Interviewer: The site on the C-terminal domain of a bacterial RapZ protein mixes exposed aromatic rings with lysines and arginines. A binder has to cover greasy surface while accommodating the positive charges beside it. Our starting point is an 87-residue minibinder.

Target: MEIIKNGTGRLRVTLFSFGFKHGHPEADLVWDVRFLPNPYWVPALKEYSGLEQEVARYVLDNEAGQEFLRLVEPLVQFTLNHHHRAKREMIRLAIGCTGGRHRSVAVTEFLGRALARRDYCVEVFHRDIDKR

Starting binder: SLKKARKIVRKMVKVLKKAAKNKKLSKELLKEMKKLRKEIKKLIKSGEITKDQVGEMFNENPEEMDYVEEELSEDDLDAAFDYLLEN

Folding the sequences together gives this model.
């Protein structure tokens, strides 16, 4: 019996967050989400990360956030589907905000869950979440 | 009341942007920050607005605040922002 790799082993998706102030990522697709509300300016949220539910809600539970998610999710799925049809083995998708702790983390977590539900083999990490 | 707070925040944004452009807080900028702090503090103390509502008003100035966050060190930014909103 062979040990089967995570997912299908056909298209591997690396999805990660980063902060622009900590250097541009090495990725195939980069999405700048700095247009979303910045929790850094809200005293109650500043010291948490986009992993916290209240921060993620602040970033995403608003008109711009919901519109963005509604548009970006099908676009990413379309893009990944066509890369898969083209026999690509891996694609790296990076989500960026200024510090890489709040907005990009929240969006990355949402997309990671959405893609996992659709049988993509997705690795998720947060490059700059612990940086100042 | 909200309109008044927004005016004060826009002035705070301008001060922060100048500090970011110059990479330091001059005596003139510190004096303006002290004035703006007093003005916003009155509104918070009266119960007309909260600190979080004031914080949210900075997000109405996204380009300027992105520039400020990029150009100031996190230590300088924390110090300035905490000063403007602390009791």
């Amino acid at each position: 019996m062979e040990i089967i790799k995570n997912g299908t082993g056909r298209l591997r998706v690396t999805l990660f967050s980063f902060g622009f102030k900590h250097g541009h990522p090495e990725a195939d697709l980069v999405w700048d989400v700095r247009f979303l509300p910045n929790p850094y300016w809200v005293p109650a949220l500043k010291e948490y990360s986009g992993l916290e539910q209240e921060v993620a809600r602040y970033v995403l539970d608003n008109e711009a956030g919901q519109e963005f998610l509604r548009l970006v999710e099908p676009l990413v799925q379309f893009t990944l589907n066509h890369h898969h049809r083209a026999k690509r083995e891996m694609i790296r998708l990076a989500i960026g905000c200024t510090g890489g702790r709040h907005r990009s983390v929240a969006v990355t977590e949402f997309l990671g869950r959405a893609l996992a539900r659709r049988d993509y083999c997705v690795e998720v990490f947060h490059r700059d979440i612990d940086k100042r | 009341s909200l309109k008044k707070a927004r005016k004060i925040v826009r002035k705070m944004v301008k001060v922060l942007k100048k500090a970011a452009k110059n990479k330091k807080l001059s005596k003139e900028l510190l004096k303006e920050m002290k004035k703006l702090r007093k003005e916003i503090k009155k509104l918070i103390k009266s119960g007309e607005i909260t600190k979080d509502q004031v914080g949210e008003m900075f997000n109405e100035n996204p380009e300027e605040m992105d520039y400020v966050e990029e150009e100031l060190s996190e230590d300088d930014l924390d110090a300035a922002f905490d000063y403007l909103l602390e009791n």

Designer: All the structures and binding effects here are computed, not measured, and may be mistaken.

Interviewer: Does binding rise after D52Q?

Designer: No, it is predicted to stay flat. The binder's Asp52, in helix 3, rests against target Val42 and hydrogen-bonds to the backbone of Ala44. The longer glutamine only grazes both, so those contacts seem to count for little alone. Asp52 stays.

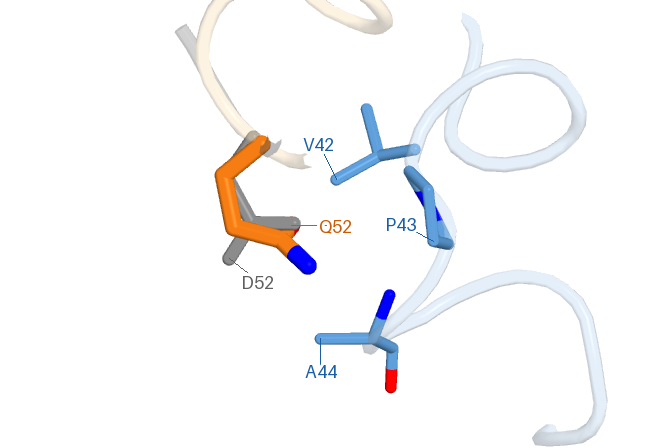
D52Q beside target Val42, Pro43 and Ala44, with the old side chain gray, the new one orange and the target blue. The close-ups each come from a single predicted structure, whose polar contacts are dashed; some don't hold up in repeat predictions, and the text doesn't count them.

Interviewer: Does E70M bind more tightly or more loosely than the running best?

Designer: Far more tightly, by prediction. In helix 4, Glu70 forms a salt bridge with target Arg34. Methionine instead lies against target Phe20, Lys21 and Thr98, while the backbone of binder Leu72 gains a hydrogen bond to Lys21. Covering a ring and a lysine's hydrocarbon stem is probably worth more than the ion pair. This becomes the running best.

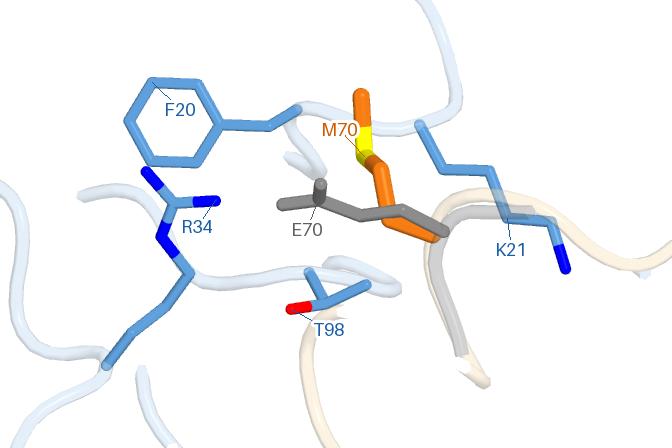
E70M with target Phe20, Lys21, Arg34 and Thr98.

Interviewer: Suppose D66Y+E69W+L72E+L77M is introduced. What happens?

Designer: Predicted binding weakens sharply, and the candidate has no reliable placement. Beforehand, binder Asp66 and Glu69 both hydrogen-bond to target Asn38, Asp66 pairs with Arg103, and Leu77 covers Tyr40 and Trp41. Two bulky rings may crowd that polar network, but I cannot single out an edit.

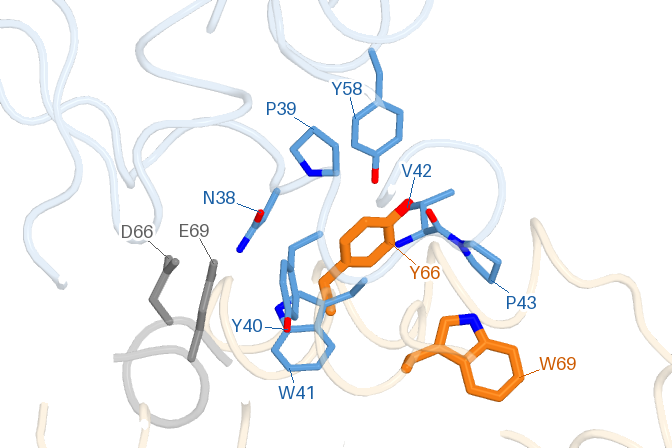
E69W and D66Y overlaid on the earlier pose, near target Asn38, Tyr40 and Trp41.

Interviewer: Would D78L+L84F lose grip on the target?

Designer: No, its modelled grip stays about the same. Asp78, in helix 5, gives up salt bridges to target Lys46 and Arg132, and Phe84 loses the leucine's contact with target Pro43. These contacts appear dispensable here, but with no gain, neither edit is kept.

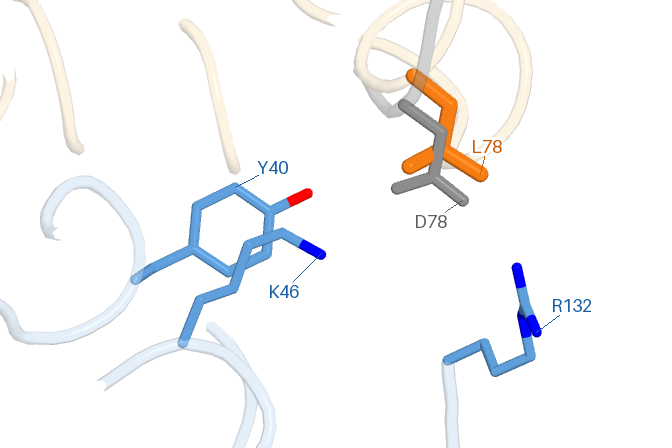
D78L with target Tyr40, Lys46 and Arg132.

Interviewer: Does M65I+F81N bind more tightly than the running best?

Designer: No, less tightly in the prediction. Binder Met65 and Phe81 both sit against target Trp41. Their replacements still touch it, and Asn81 also reaches target Lys46. A small polar amide may cover tryptophan less well than a phenyl ring does, though the isoleucine could share the cost.

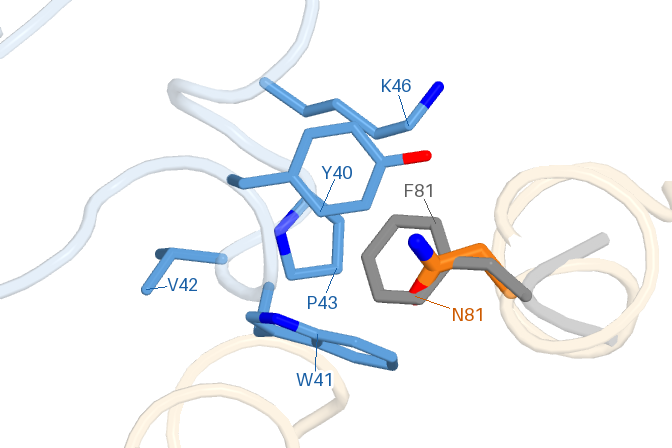
F81N with target Tyr40, Trp41, Pro43 and Lys46.

Interviewer: Does binding rise after K51A+E69Q?

Designer: Yes, it is predicted to rise, and both edits carry forward. Binder position 51 only brushes target Pro43 either way. Gln69 keeps the glutamate's hydrogen bonds, to target Asn38 and through its backbone to Lys21, and still nestles against Tyr40, Trp41 and Thr98. A neutral amide may be cheaper to bury, but the unchanged contacts cannot tell us which edit helps.

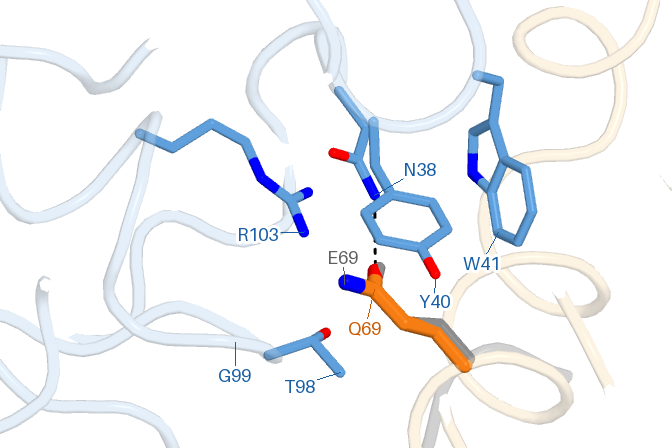
E69Q with target Asn38, Tyr40, Trp41 and Thr98.

Interviewer: Is V68R+M70I+D75S+L85M tighter or looser than the running best?

Designer: Much looser, the prediction says, with no trustworthy arrangement of the complex. The edits alter the binder's methionine against target Phe20, remove the acid paired with Arg132, put a positive charge near Trp41 and replace a leucine touching Pro43. Any of these could contribute.

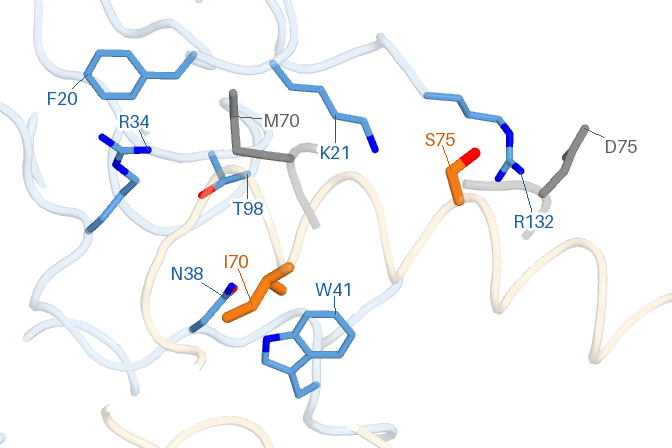
M70I and D75S overlaid on the earlier pose, with target Phe20, Lys21 and Arg132.

Interviewer: Suppose M70F+L77V goes in. What then?

Designer: Little predicted change. Binder Phe70 covers target Phe20, Lys21 and Thr98 as methionine does, and Val77 still meets Tyr40 and Trp41. Both positions seem to allow some variation in hydrophobic shape, at least together. Met70 and Leu77 stay.

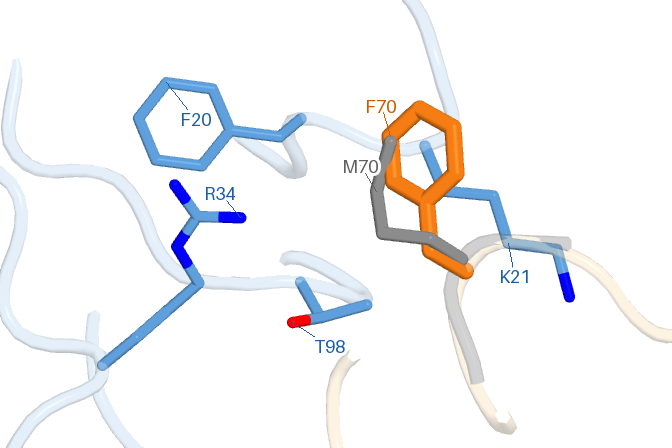
M70F with target Phe20, Lys21, Arg34 and Thr98.

Interviewer: Would Q69E+M70L+S73Q+E74I lose grip?

Designer: Yes, its predicted grip loosens greatly, and no dependable pose emerges. The binder regains a charge at 69, changes shape at 70 and loses Glu74, which pairs with target Arg101 and Arg132. Isoleucine cannot form those salt bridges, but the edits' effects are inseparable.

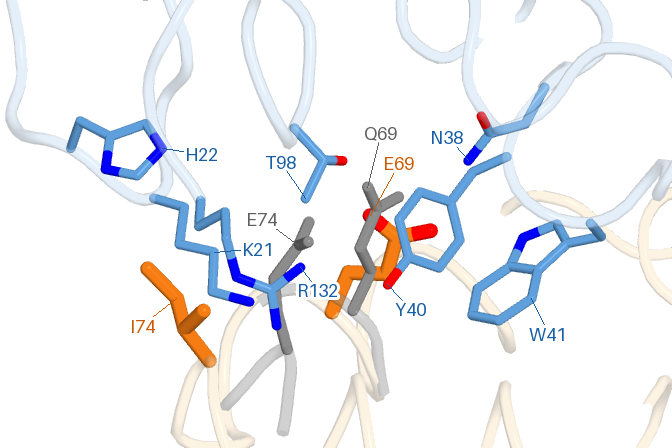
Q69E and E74I overlaid on the earlier pose, with target Lys21, Asn38, Tyr40 and Arg132.

Interviewer: Does D52E+E56K+Q69D+M70S bind more tightly?

Designer: No, it is computed to bind far less tightly. Binder Asp69 gains a salt bridge to target Lys21 but loses the hydrogen bond to Asn38. Ser70 leaves target Phe20 and Lys21 and hardly reaches Thr98, while Glu52 and Lys56 only skim Val42 and Tyr58. The new ion pair apparently cannot offset so much lost contact.

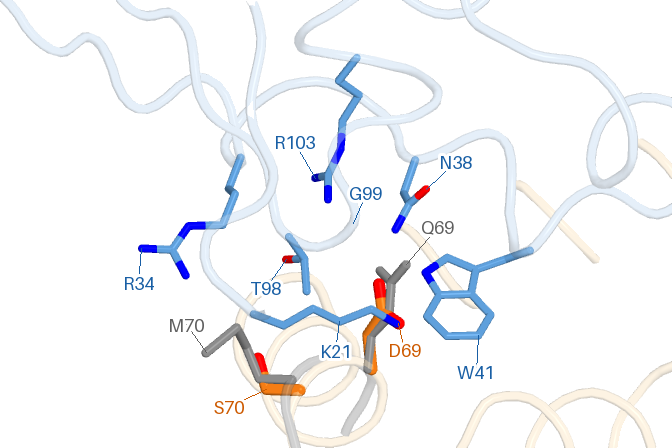
Q69D and M70S with target Lys21, Asn38, Trp41 and Thr98.

Interviewer: Does binding rise after Q69R?

Designer: No, the predicted binding falls. Arginine keeps the binder's packing against target Tyr40, Trp41 and Thr98, but drops the hydrogen bond to Asn38 and brings positive charge close to Lys21. The lost bond and the repulsion are both plausible causes. Gln69 stays.

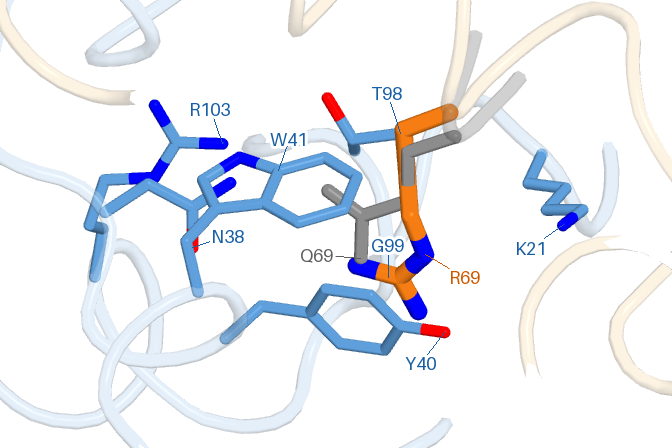
Q69R with target Lys21, Asn38, Tyr40 and Trp41.

Interviewer: Is E56R+N59M+E74H+L77A tighter or looser?

Designer: Far looser, as modelled. Binder Arg56 leaves target Tyr58, and Met59 loses the asparagine's hydrogen bonds to Tyr58 and the Asn38 backbone. His74 hydrogen-bonds to target Tyr40 and Arg132 but forms no salt bridges, and Ala77 offers the rings less surface. Binder Asp52 and Phe58 also lose their contacts, suggesting that helix 3 is less well seated.

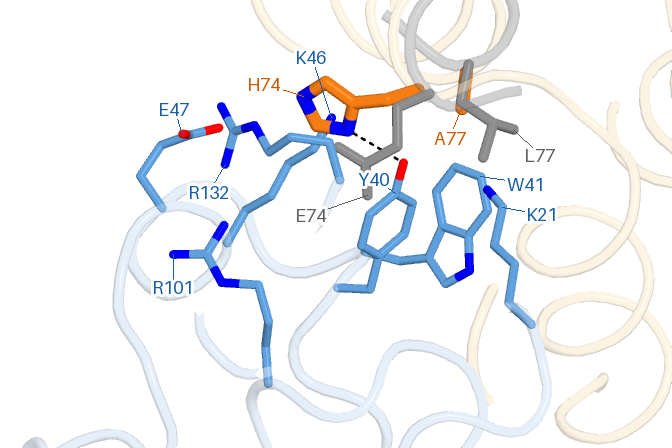
E74H and L77A with target Tyr40, Trp41, Arg101 and Arg132.

Interviewer: Suppose E74Y+D75V is introduced. What happens to binding?

Designer: It is expected to weaken greatly. Both binder acids pair with target Arg132, and Glu74 also reaches Arg101. Neither replacement holds a lasting contact, and the backbone bond from binder Leu72 to target Lys21 disappears. I infer that this end of helix 5 needs negative charge, without knowing which acid matters more.

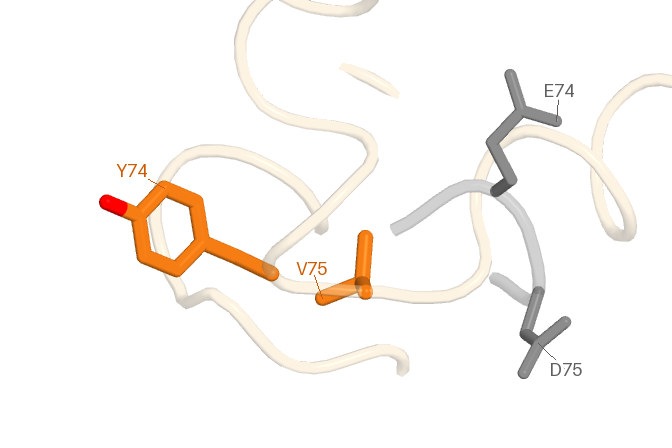
E74Y and D75V, with the old binder overlaid on the new pose and no target residues drawn.

Interviewer: Would D52V+D66V lose grip?

Designer: Yes, its modelled grip loosens. Binder Val52 loses the hydrogen bond to target Ala44. Val66 still touches target Arg34 but cannot reproduce the aspartate's hydrogen bond to Thr98. Since D52Q loses the Ala44 bond at no evident cost, I suspect position 66, though that edit is not isolated.

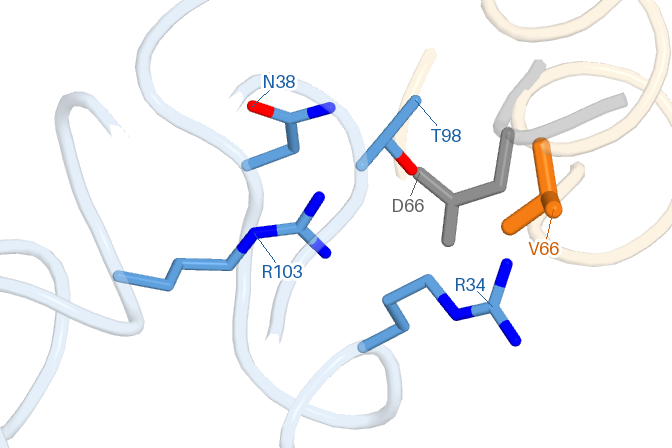
D66V with target Arg34, Asn38, Thr98 and Arg103.

Interviewer: Does K41R+E56N+A79E+L84Y bind more tightly than the running best?

Designer: Yes, more tightly by prediction, and all four edits carry forward. Binder Asn56 hydrogen-bonds to target Tyr58, which the glutamate merely leans on. The other three positions make no persistent target contact before or after. Elsewhere, binder Asn59 gains contact with target Pro37, and Glu74 pairs with Lys46. The new hydrogen bond is a plausible contributor, but the credit belongs to the set.

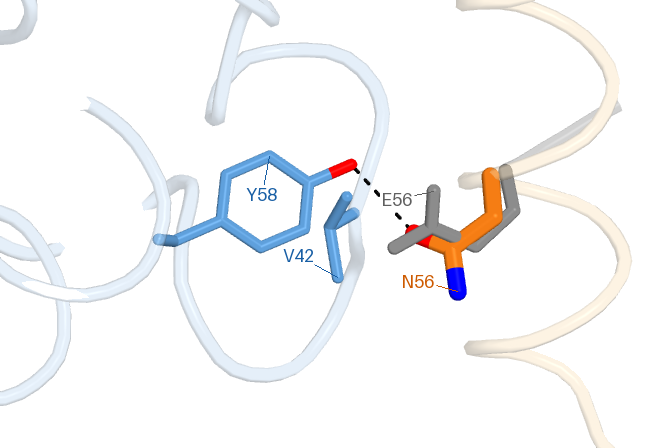
E56N with target Val42 and Tyr58.

Interviewer: Does binding rise after E86F?

Designer: No, it stays level in the prediction. Neither side chain in the binder's tail engages the target steadily. Binder Glu74 trades its salt bridges to target Arg101 and Arg132 for a hydrogen bond to Tyr40, so those particular pairings may not be essential. Glu86 stays.

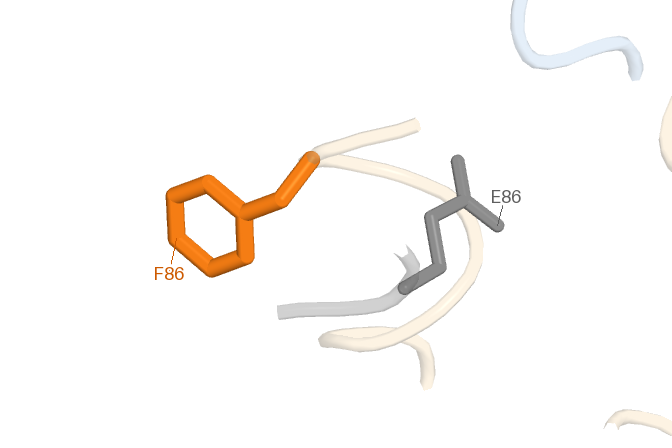
E86F, with the old binder overlaid on the new pose and no target residues drawn.

Interviewer: Which design comes out best overall?

Designer: The one carrying K41R+K51A+E56N+E69Q+E70M+A79E+L84Y. It is predicted to bind far better than the start, with a confidently modelled interface.

Final binder: SLKKARKIVRKMVKVLKKAAKNKKLSKELLKEMKKLRKEIRKLIKSGEITADQVGNMFNENPEEMDYVQMELSEDDLDEAFDYYLEN

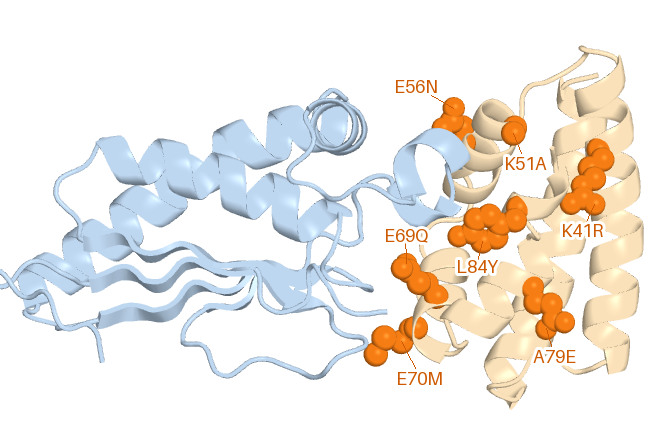
The whole final complex, with the target pale blue, the binder pale orange and the changed side chains as orange spheres.

Interviewer: What does this target want from a binder?

Designer: The predictions favor hydrophobic cover in two places. Binder position 70 suits methionine, or possibly phenylalanine, against target Phe20, Lys21 and Thr98, and the methionine is the clearest single gain. Binder Phe58, Met65, Leu77 and Phe81 surround target Trp41, with Leu77 also meeting Tyr40.

Around those patches, they favor well-placed polar groups: binder Gln69 and Asp66 at target Asn38 and Thr98, Asn56 and Asn59 at target Tyr58, and acids at 74 and 75 facing target Arg132 and the basic residues nearby.

They argue against arginine at binder position 69 and against removing both those acids. With less certainty, since the edits come in groups, they disfavor small polar residues at 70 or 81 and nonpolar or bulky ones at 66. A salt bridge alone is no guarantee of better predicted binding, even on this positively charged surface.